User: How does a small helical binder cover a mostly greasy surface edged with acidic side chains? The target is a winged helix-turn-helix domain-containing protein from Haloarchaeobius.

Target sequence: MSAHQSFDPPLTQALAYPARVAILGILVERHDERLGASEVATEADLSPSTFHDHRDALIGLGLMEKHDGEGYPSYSLADTEQTAILRELNTVLSRLYAEQEDFSASVEEFVE

Starting binder: MSKKELLELLKDPFGAAVAILYIIFNKNEDDGDDDDDDDEEDFKKQLEKAKKVIKELKSLLKN

Predicted structure:
């Protein structure tokens, strides 16, 4: 499927790339932390060059925030309406998955 | 994103969050019929749908 829609929400544009999904997952899980570039790239299993490309794209989309204040640059999830929705979904689904066996089948039915 | 890739994401809760948002944002298959500047209205509708899905999921947290 072509992703040539020019006016997609920033989150939609990011979710089409597995590497960006992996990065966002780390940032959502650790949303109250500031993470180094090497730490995020390693957890996402990305090469430095691939991470740098997706990092720059996520910052440009307003989904990721760079902190240059002290020491090495660090990164965190931006605070926007879209990222808040992603965080809230992750929290609710994490609880549902943990508390209800086979909840993934209910999500699969929704996706269909 | 293919159906196979979506199903792979459903193995964990963050993947499920991504899959749900992907479906909400792409659900009507409007591949080029909208050549007006109504994208802001569509975006607001997509966000409202996502909030409704969150409410539905929260209602399932009976315990």
């Amino acid at each position: 499927m072509s992703a040539h829609q020019s006016f997609d929400p920033p989150l939609t544009q990011a979710l089409a790339y597995p590497a960006r999904v992996a990065i966002l997952g780390i940032l959502v899980e650790r949303h109250d932390e500031r993470l180094g570039a090497s730490e995020v790239a390693t957890e996402a299993d990305l090469s430095p060059s691939t991470f740098h490309d997706h990092r720059d794209a996520l910052i440009g989309l307003g989904l990721m925030e760079k902190h240059d204040g002290e020491g090495y640059p660090s990164y965190s999830l931006a605070d926007t309406e879209q990222t808040a929705i992603l965080r809230e979904l992750n929290t609710v689904l994490s609880r549902l998955y943990a508390e209800q066996e086979d909840f993934s089948a209910s999500v699969e039915e929704f996706v269909e | 994103m293919s159906k196979k890739e979506l199903l792979e994401l459903l193995k964990d809760p963050f993947g499920a969050a991504v899959a749900i948002l992907y479906i909400i944002f792409n659900k009507n298959e409007d591949d080029g019929d909208d050549d007006d500047d109504d994208d802001e209205e569509d975006f607001k509708k997509q966000l409202e749908k996502a909030k409704k899905v969150i409410k539905e999921l929260k209602s399932l947290l009976k315990n």

Model: It has to bury nonpolar surface without crowding it or stranding charges away from water. Here three binder helices lie against the target, with helix 2 in the middle. Every structure and outcome is an in silico prediction of binding, not a measurement. Each candidate is compared with the parent sequence, the best design so far.

User: What does F14W do in helix 2?

Model: It is predicted to be neutral, so the parent sequence stays. Like phenylalanine, tryptophan rests against target L24, G25, V28, L86 and N90. It trades packing on target V21 for a hydrogen bond to that residue's backbone, while binder F25 loses target T12.

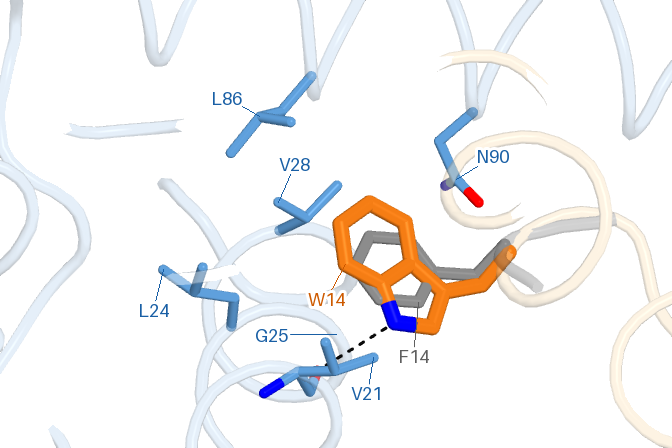
F14W beside target V21, L24 and N90, with the old side chain gray, the new one orange and target residues blue. Only one of the repeated predictions is pictured each time, with dashes for its possible hydrogen bonds; the text counts only contacts that most of the models share.

User: What about D12E, L60F and L61F together?

Model: The calculation disfavors them. Binder position 12 only grazes target Y97 either way. At the end of helix 3, F61 adds target V92, but F60 gives up leucine's backbone hydrogen bond to target Q100 and its packing on F103. Two rings may fit poorly here, though neither swap is isolated.

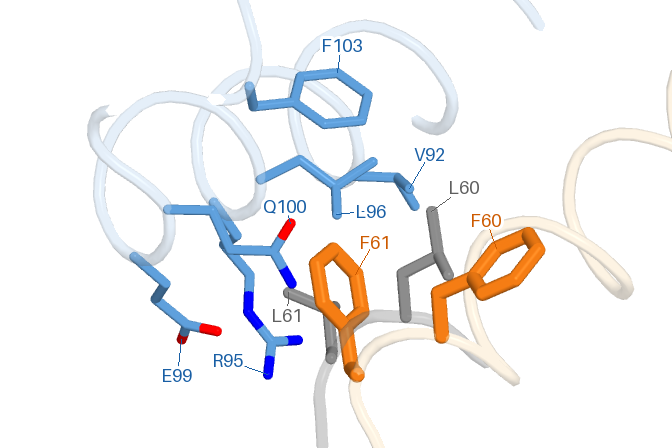
L60F and L61F near target V92, L96, Q100 and F103.

User: And D12S, Y22L and I54V?

Model: The modelled interaction is about as strong as before, and none is kept. S12 still just brushes target Y97. In helix 2, L22 settles against target L15, while the shorter V54 in helix 3 keeps target E88 and L89 but lets go of I85. Gains and losses may cancel.

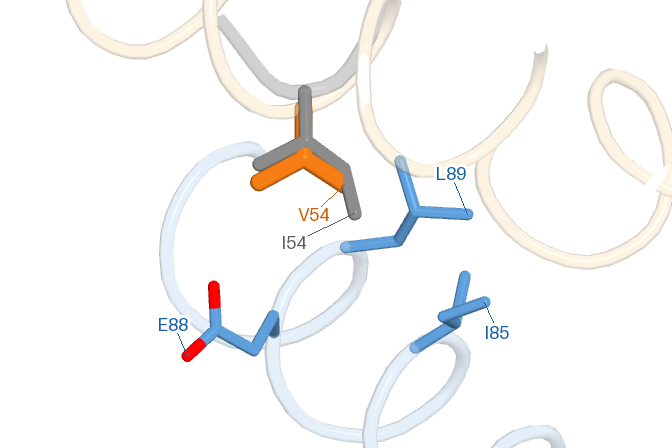
I54V beside target I85, E88 and L89.

User: How does I54K fare?

Model: It underperforms in silico. Lysine keeps isoleucine's neighbors, target I85, E88 and L89, and forms a salt bridge with E88. However, binder K51 and K58 lose their bridges to target E81 and E88. A charge in this partly greasy spot seems to disturb existing pairs more than it helps.

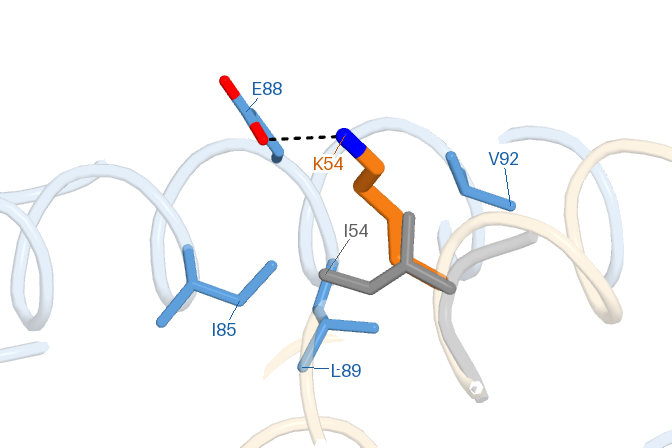
I54K among target I85, E88, L89 and V92.

User: What happens with Q46L, L57V and K58P in helix 3?

Model: They are predicted to be strongly deleterious, and no reliable bound arrangement emerges. In the parent sequence, Q46 skims target P9, L57 nestles against target L93, L96 and F103, and K58 pairs with target E88. Proline tends to break helices and valine has less reach, so either could contribute.

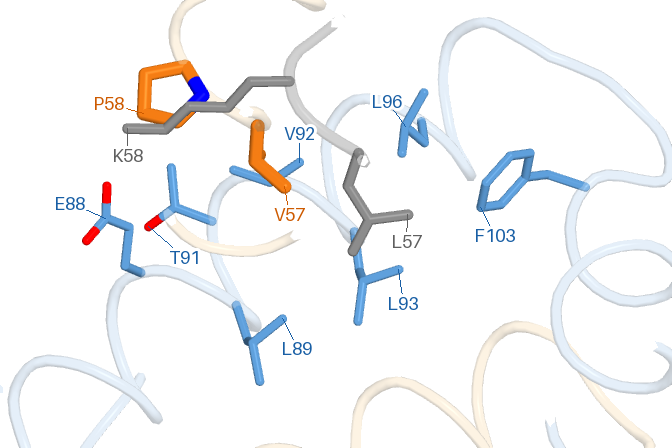
L57V and K58P laid onto the parent sequence's pose, near target E88, L93, L96 and F103.

User: How about L10I, F14W and D39P?

Model: The calculation favors this candidate, which becomes the parent sequence. In helix 1, I10 retains leucine's backbone hydrogen bond to target Y97 and its packing on V107 and E108. W14 now both hydrogen-bonds to target V21 and packs against it. P39, early in helix 3, leans on target F7, which aspartate hardly reached, and binder A16 picks up target V107. Since F14W alone is neutral, the gain probably needs at least one of the other swaps.

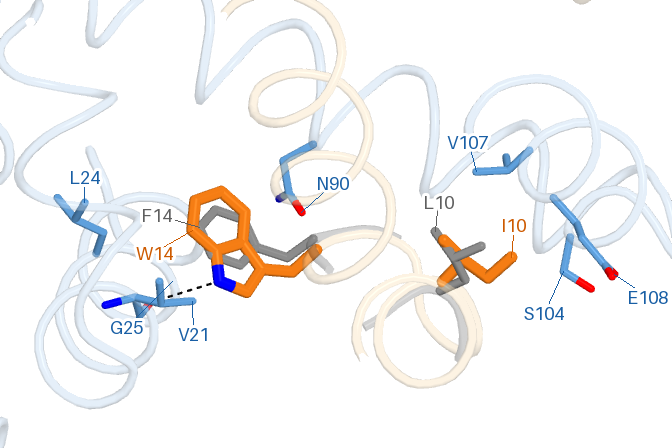
F14W and L10I with target V21, L24, N90, V107 and E108.

User: What comes of I10V, D34I and L57N?

Model: The modelled interaction gets much weaker, and the binder shifts position. V10 keeps isoleucine's contacts, and loop position 34 has no lasting partner either way. N57 loses all of leucine's hold on target V92, L93, L96 and F103. A polar amide facing that greasy patch is the likeliest cause, though it is not tested alone.

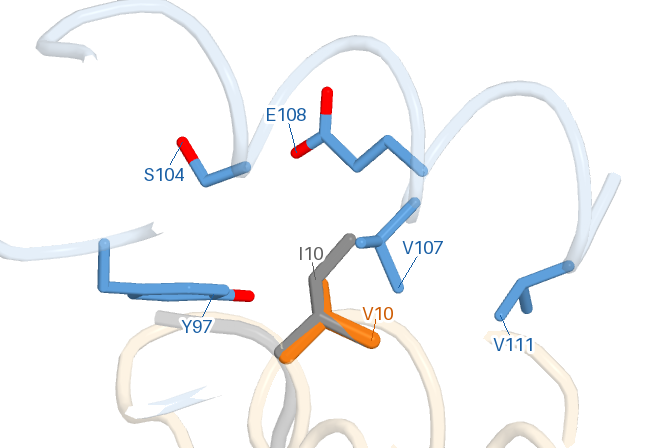
I10V near target Y97, V107 and E108.

User: And M1L, I20W and Q46I?

Model: This set is computed to be highly unfavorable. Binder position 1 stays clear of the target, I46 gains packing on target P9, and W20 meets the same target L93, V107 and F110 as isoleucine. Binder A16 loses target V107. The contacts hardly explain so large a drop, but tryptophan may crowd the middle of helix 2.

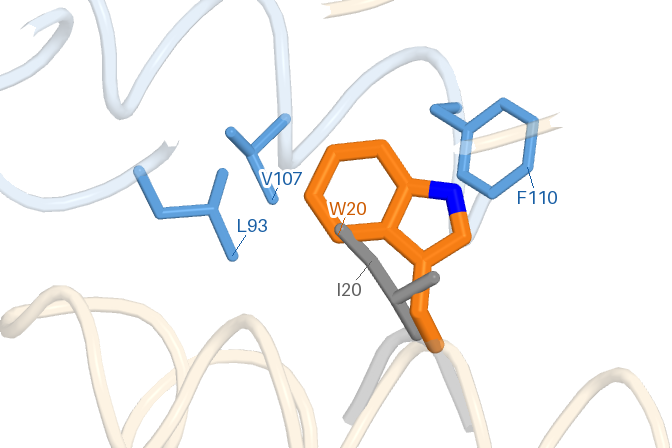
I20W against target L93, V107 and F110.

User: What does D35S do?

Model: It is predicted to be neutral and is not kept. Neither side chain makes a steady target contact from the binder's acidic loop, so removing this charge seems to matter little.

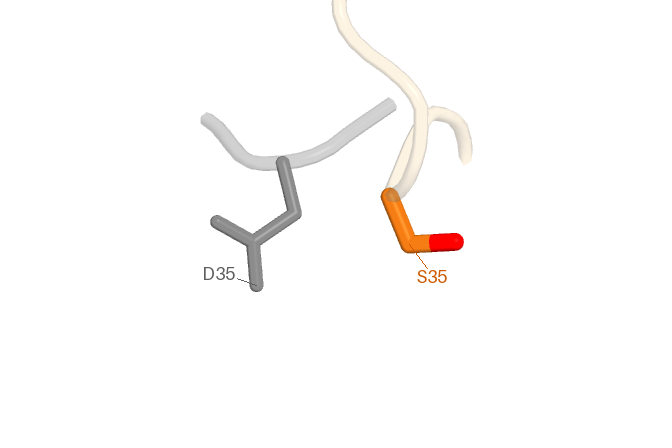
D35S, with the old binder laid onto the new pose and no target residue close enough to draw.

User: What about F43Q in helix 3?

Model: It outperforms in silico and is carried into the parent sequence. Glutamine keeps the ring's contacts with target P9 and Q82 but drops P10. Elsewhere, binder K3 forms a salt bridge with target E112, binder I24 reaches target F110, and binder Q46 hydrogen-bonds to target T12. Binder E48 also leaves the like-charged target E81, although binder L21 and L47 lose some packing. A slimmer, polar side chain at this edge may let the whole binder seat better.

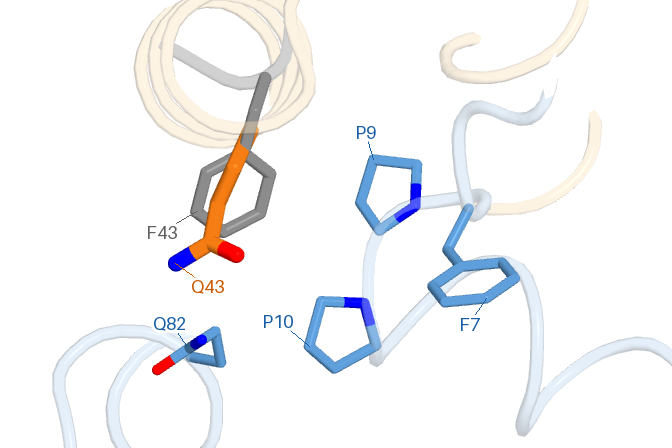
F43Q beside target F7, P9, P10 and Q82.

User: How do F25L, K44E and E48K fare?

Model: They are disfavored by the calculation. In helix 2, phenylalanine covers target L11 and L15, whereas leucine holds only L11. Neither charge reversal in helix 3 touches the target steadily. Binder K3 loses its bridge to target E112, and binder I24 slips off target F110.

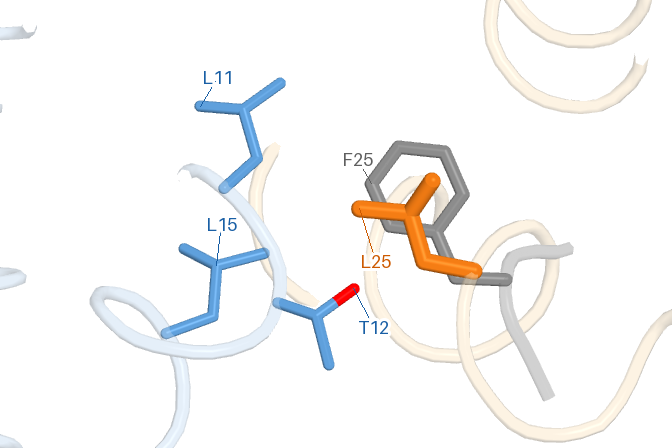
F25L with target L11, T12 and L15.

User: And F25L by itself?

Model: The modelled interaction gets weaker, so this swap is enough to do harm. Leucine touches target L11 and T12 instead of L11 and L15. Binder I24 again loses target F110, and binder Q46 loses its hydrogen bond to target T12. The ring may help position its neighbors.

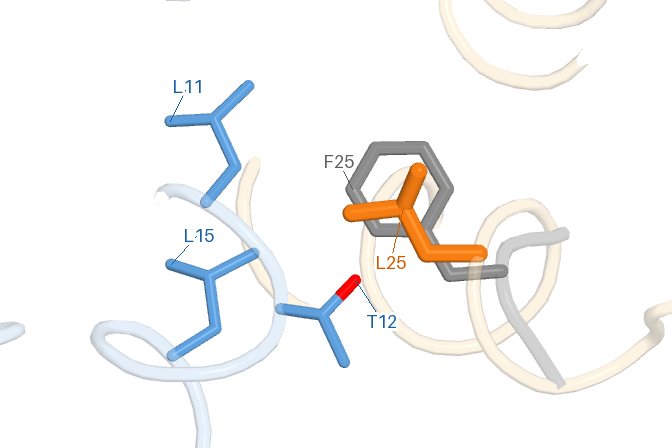
F25L alone, beside target L11, T12 and L15.

User: What does L60M change?

Model: It is computed to be neutral, and leucine stays. Methionine preserves both the backbone hydrogen bond to target Q100 and the packing on F103, suggesting that either flexible, nonpolar chain fits.

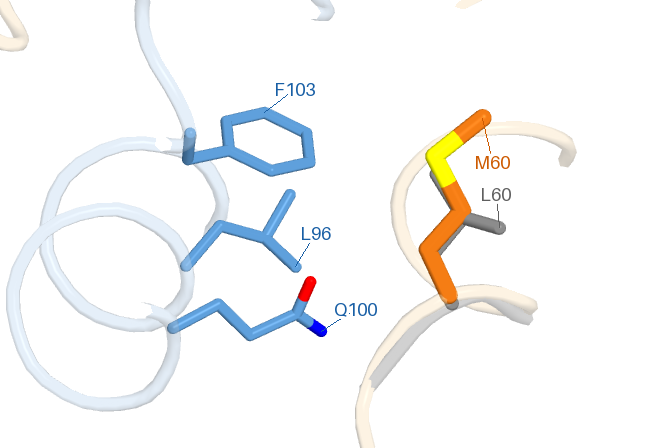
L60M near target L96, Q100 and F103.

User: What about F25L with N26E and E29K?

Model: The combination underperforms in silico. Position 26 remains unpartnered, while K29 in the loop gains a salt bridge with target D8. L25 now reaches target L11, T12 and L15, so lost contact with L15 cannot be the general explanation. All three F25L candidates separate binder I24 from target F110, which fits the idea that the ring helps seat helix 2.

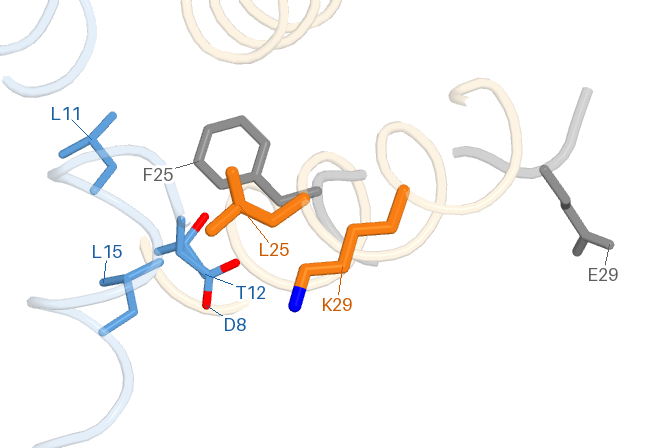
F25L and E29K with target D8, L11, T12 and L15.

User: How does Y22W do?

Model: The calculation shows no real preference, so tyrosine stays. Tryptophan lies against target L15, which tyrosine only brushes, and binder L21 regains that residue too. Extra contact here apparently adds little.

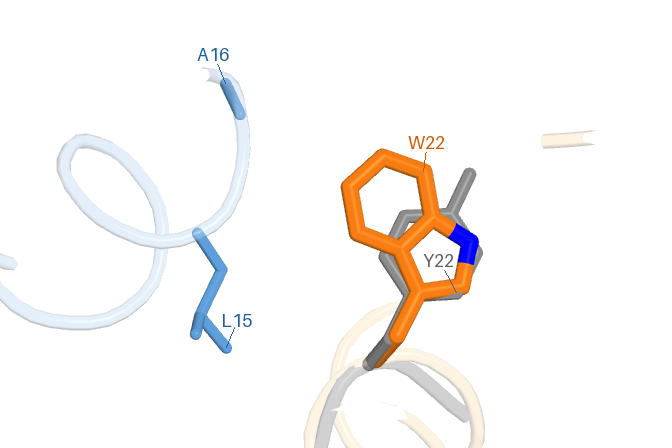
Y22W beside target L15 and A16.

User: And K44E alone?

Model: It is predicted to be neutral and is not adopted. Neither charge at this helix 3 position has a stable target partner. Binder K58 regains its bridge to target E88, with no evident benefit.

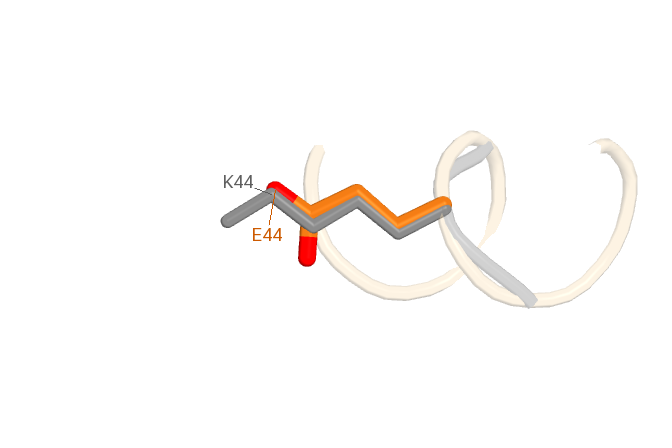
K44E, with no target residue close enough to draw.

User: Which design comes out best overall?

Model: The one carrying L10I, F14W, D39P and F43Q. Its modelled interaction is far stronger than the starting binder's, and its interface is predicted with confidence.

Final binder: MSKKELLELIKDPWGAAVAILYIIFNKNEDDGDDDDDDPEEDQKKQLEKAKKVIKELKSLLKN

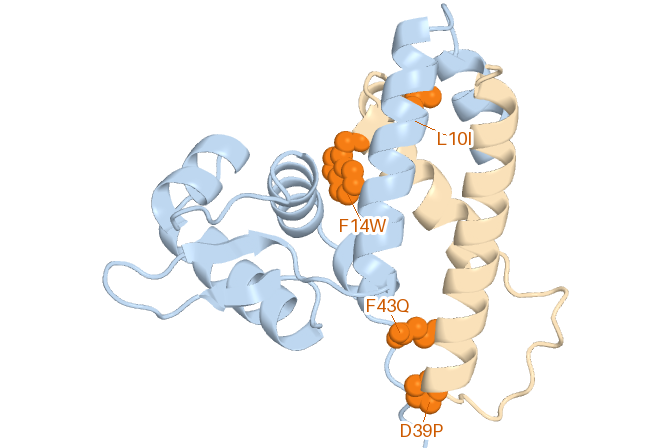
The final complex, with the target pale blue, the binder pale orange and side chains that differ from the start as orange spheres.

User: So what does this target want from a binder?

Model: The predictions favor a fitted nonpolar core with polar edges. In helix 2, that means an aromatic at 14 against target V21, L24 and V28, isoleucine at 20 against target L93, V107 and F110, and phenylalanine rather than leucine at 25 over target L11 and L15. In helix 1, an aliphatic residue at 10 covers target V107.

Helix 3 is best served by nonpolar chains at 54 and 57, facing the target stretch from I85 to L96, and leucine or methionine at 60 beside target F103. At the edges, glutamine is favored over phenylalanine at 43, and binder K3 and K51 pair with target E112 and E81. P39 belongs to a favored combination, though its contact with target F7 does not persist in the final model.

The calculations argue against lysine at 54 and, less certainly because the swaps come in groups, against tryptophan at 20, a shorter or polar residue at 57, proline at 58, and rings at both 60 and 61. An added contact or salt bridge does not guarantee stronger predicted binding, especially when others are lost along the way.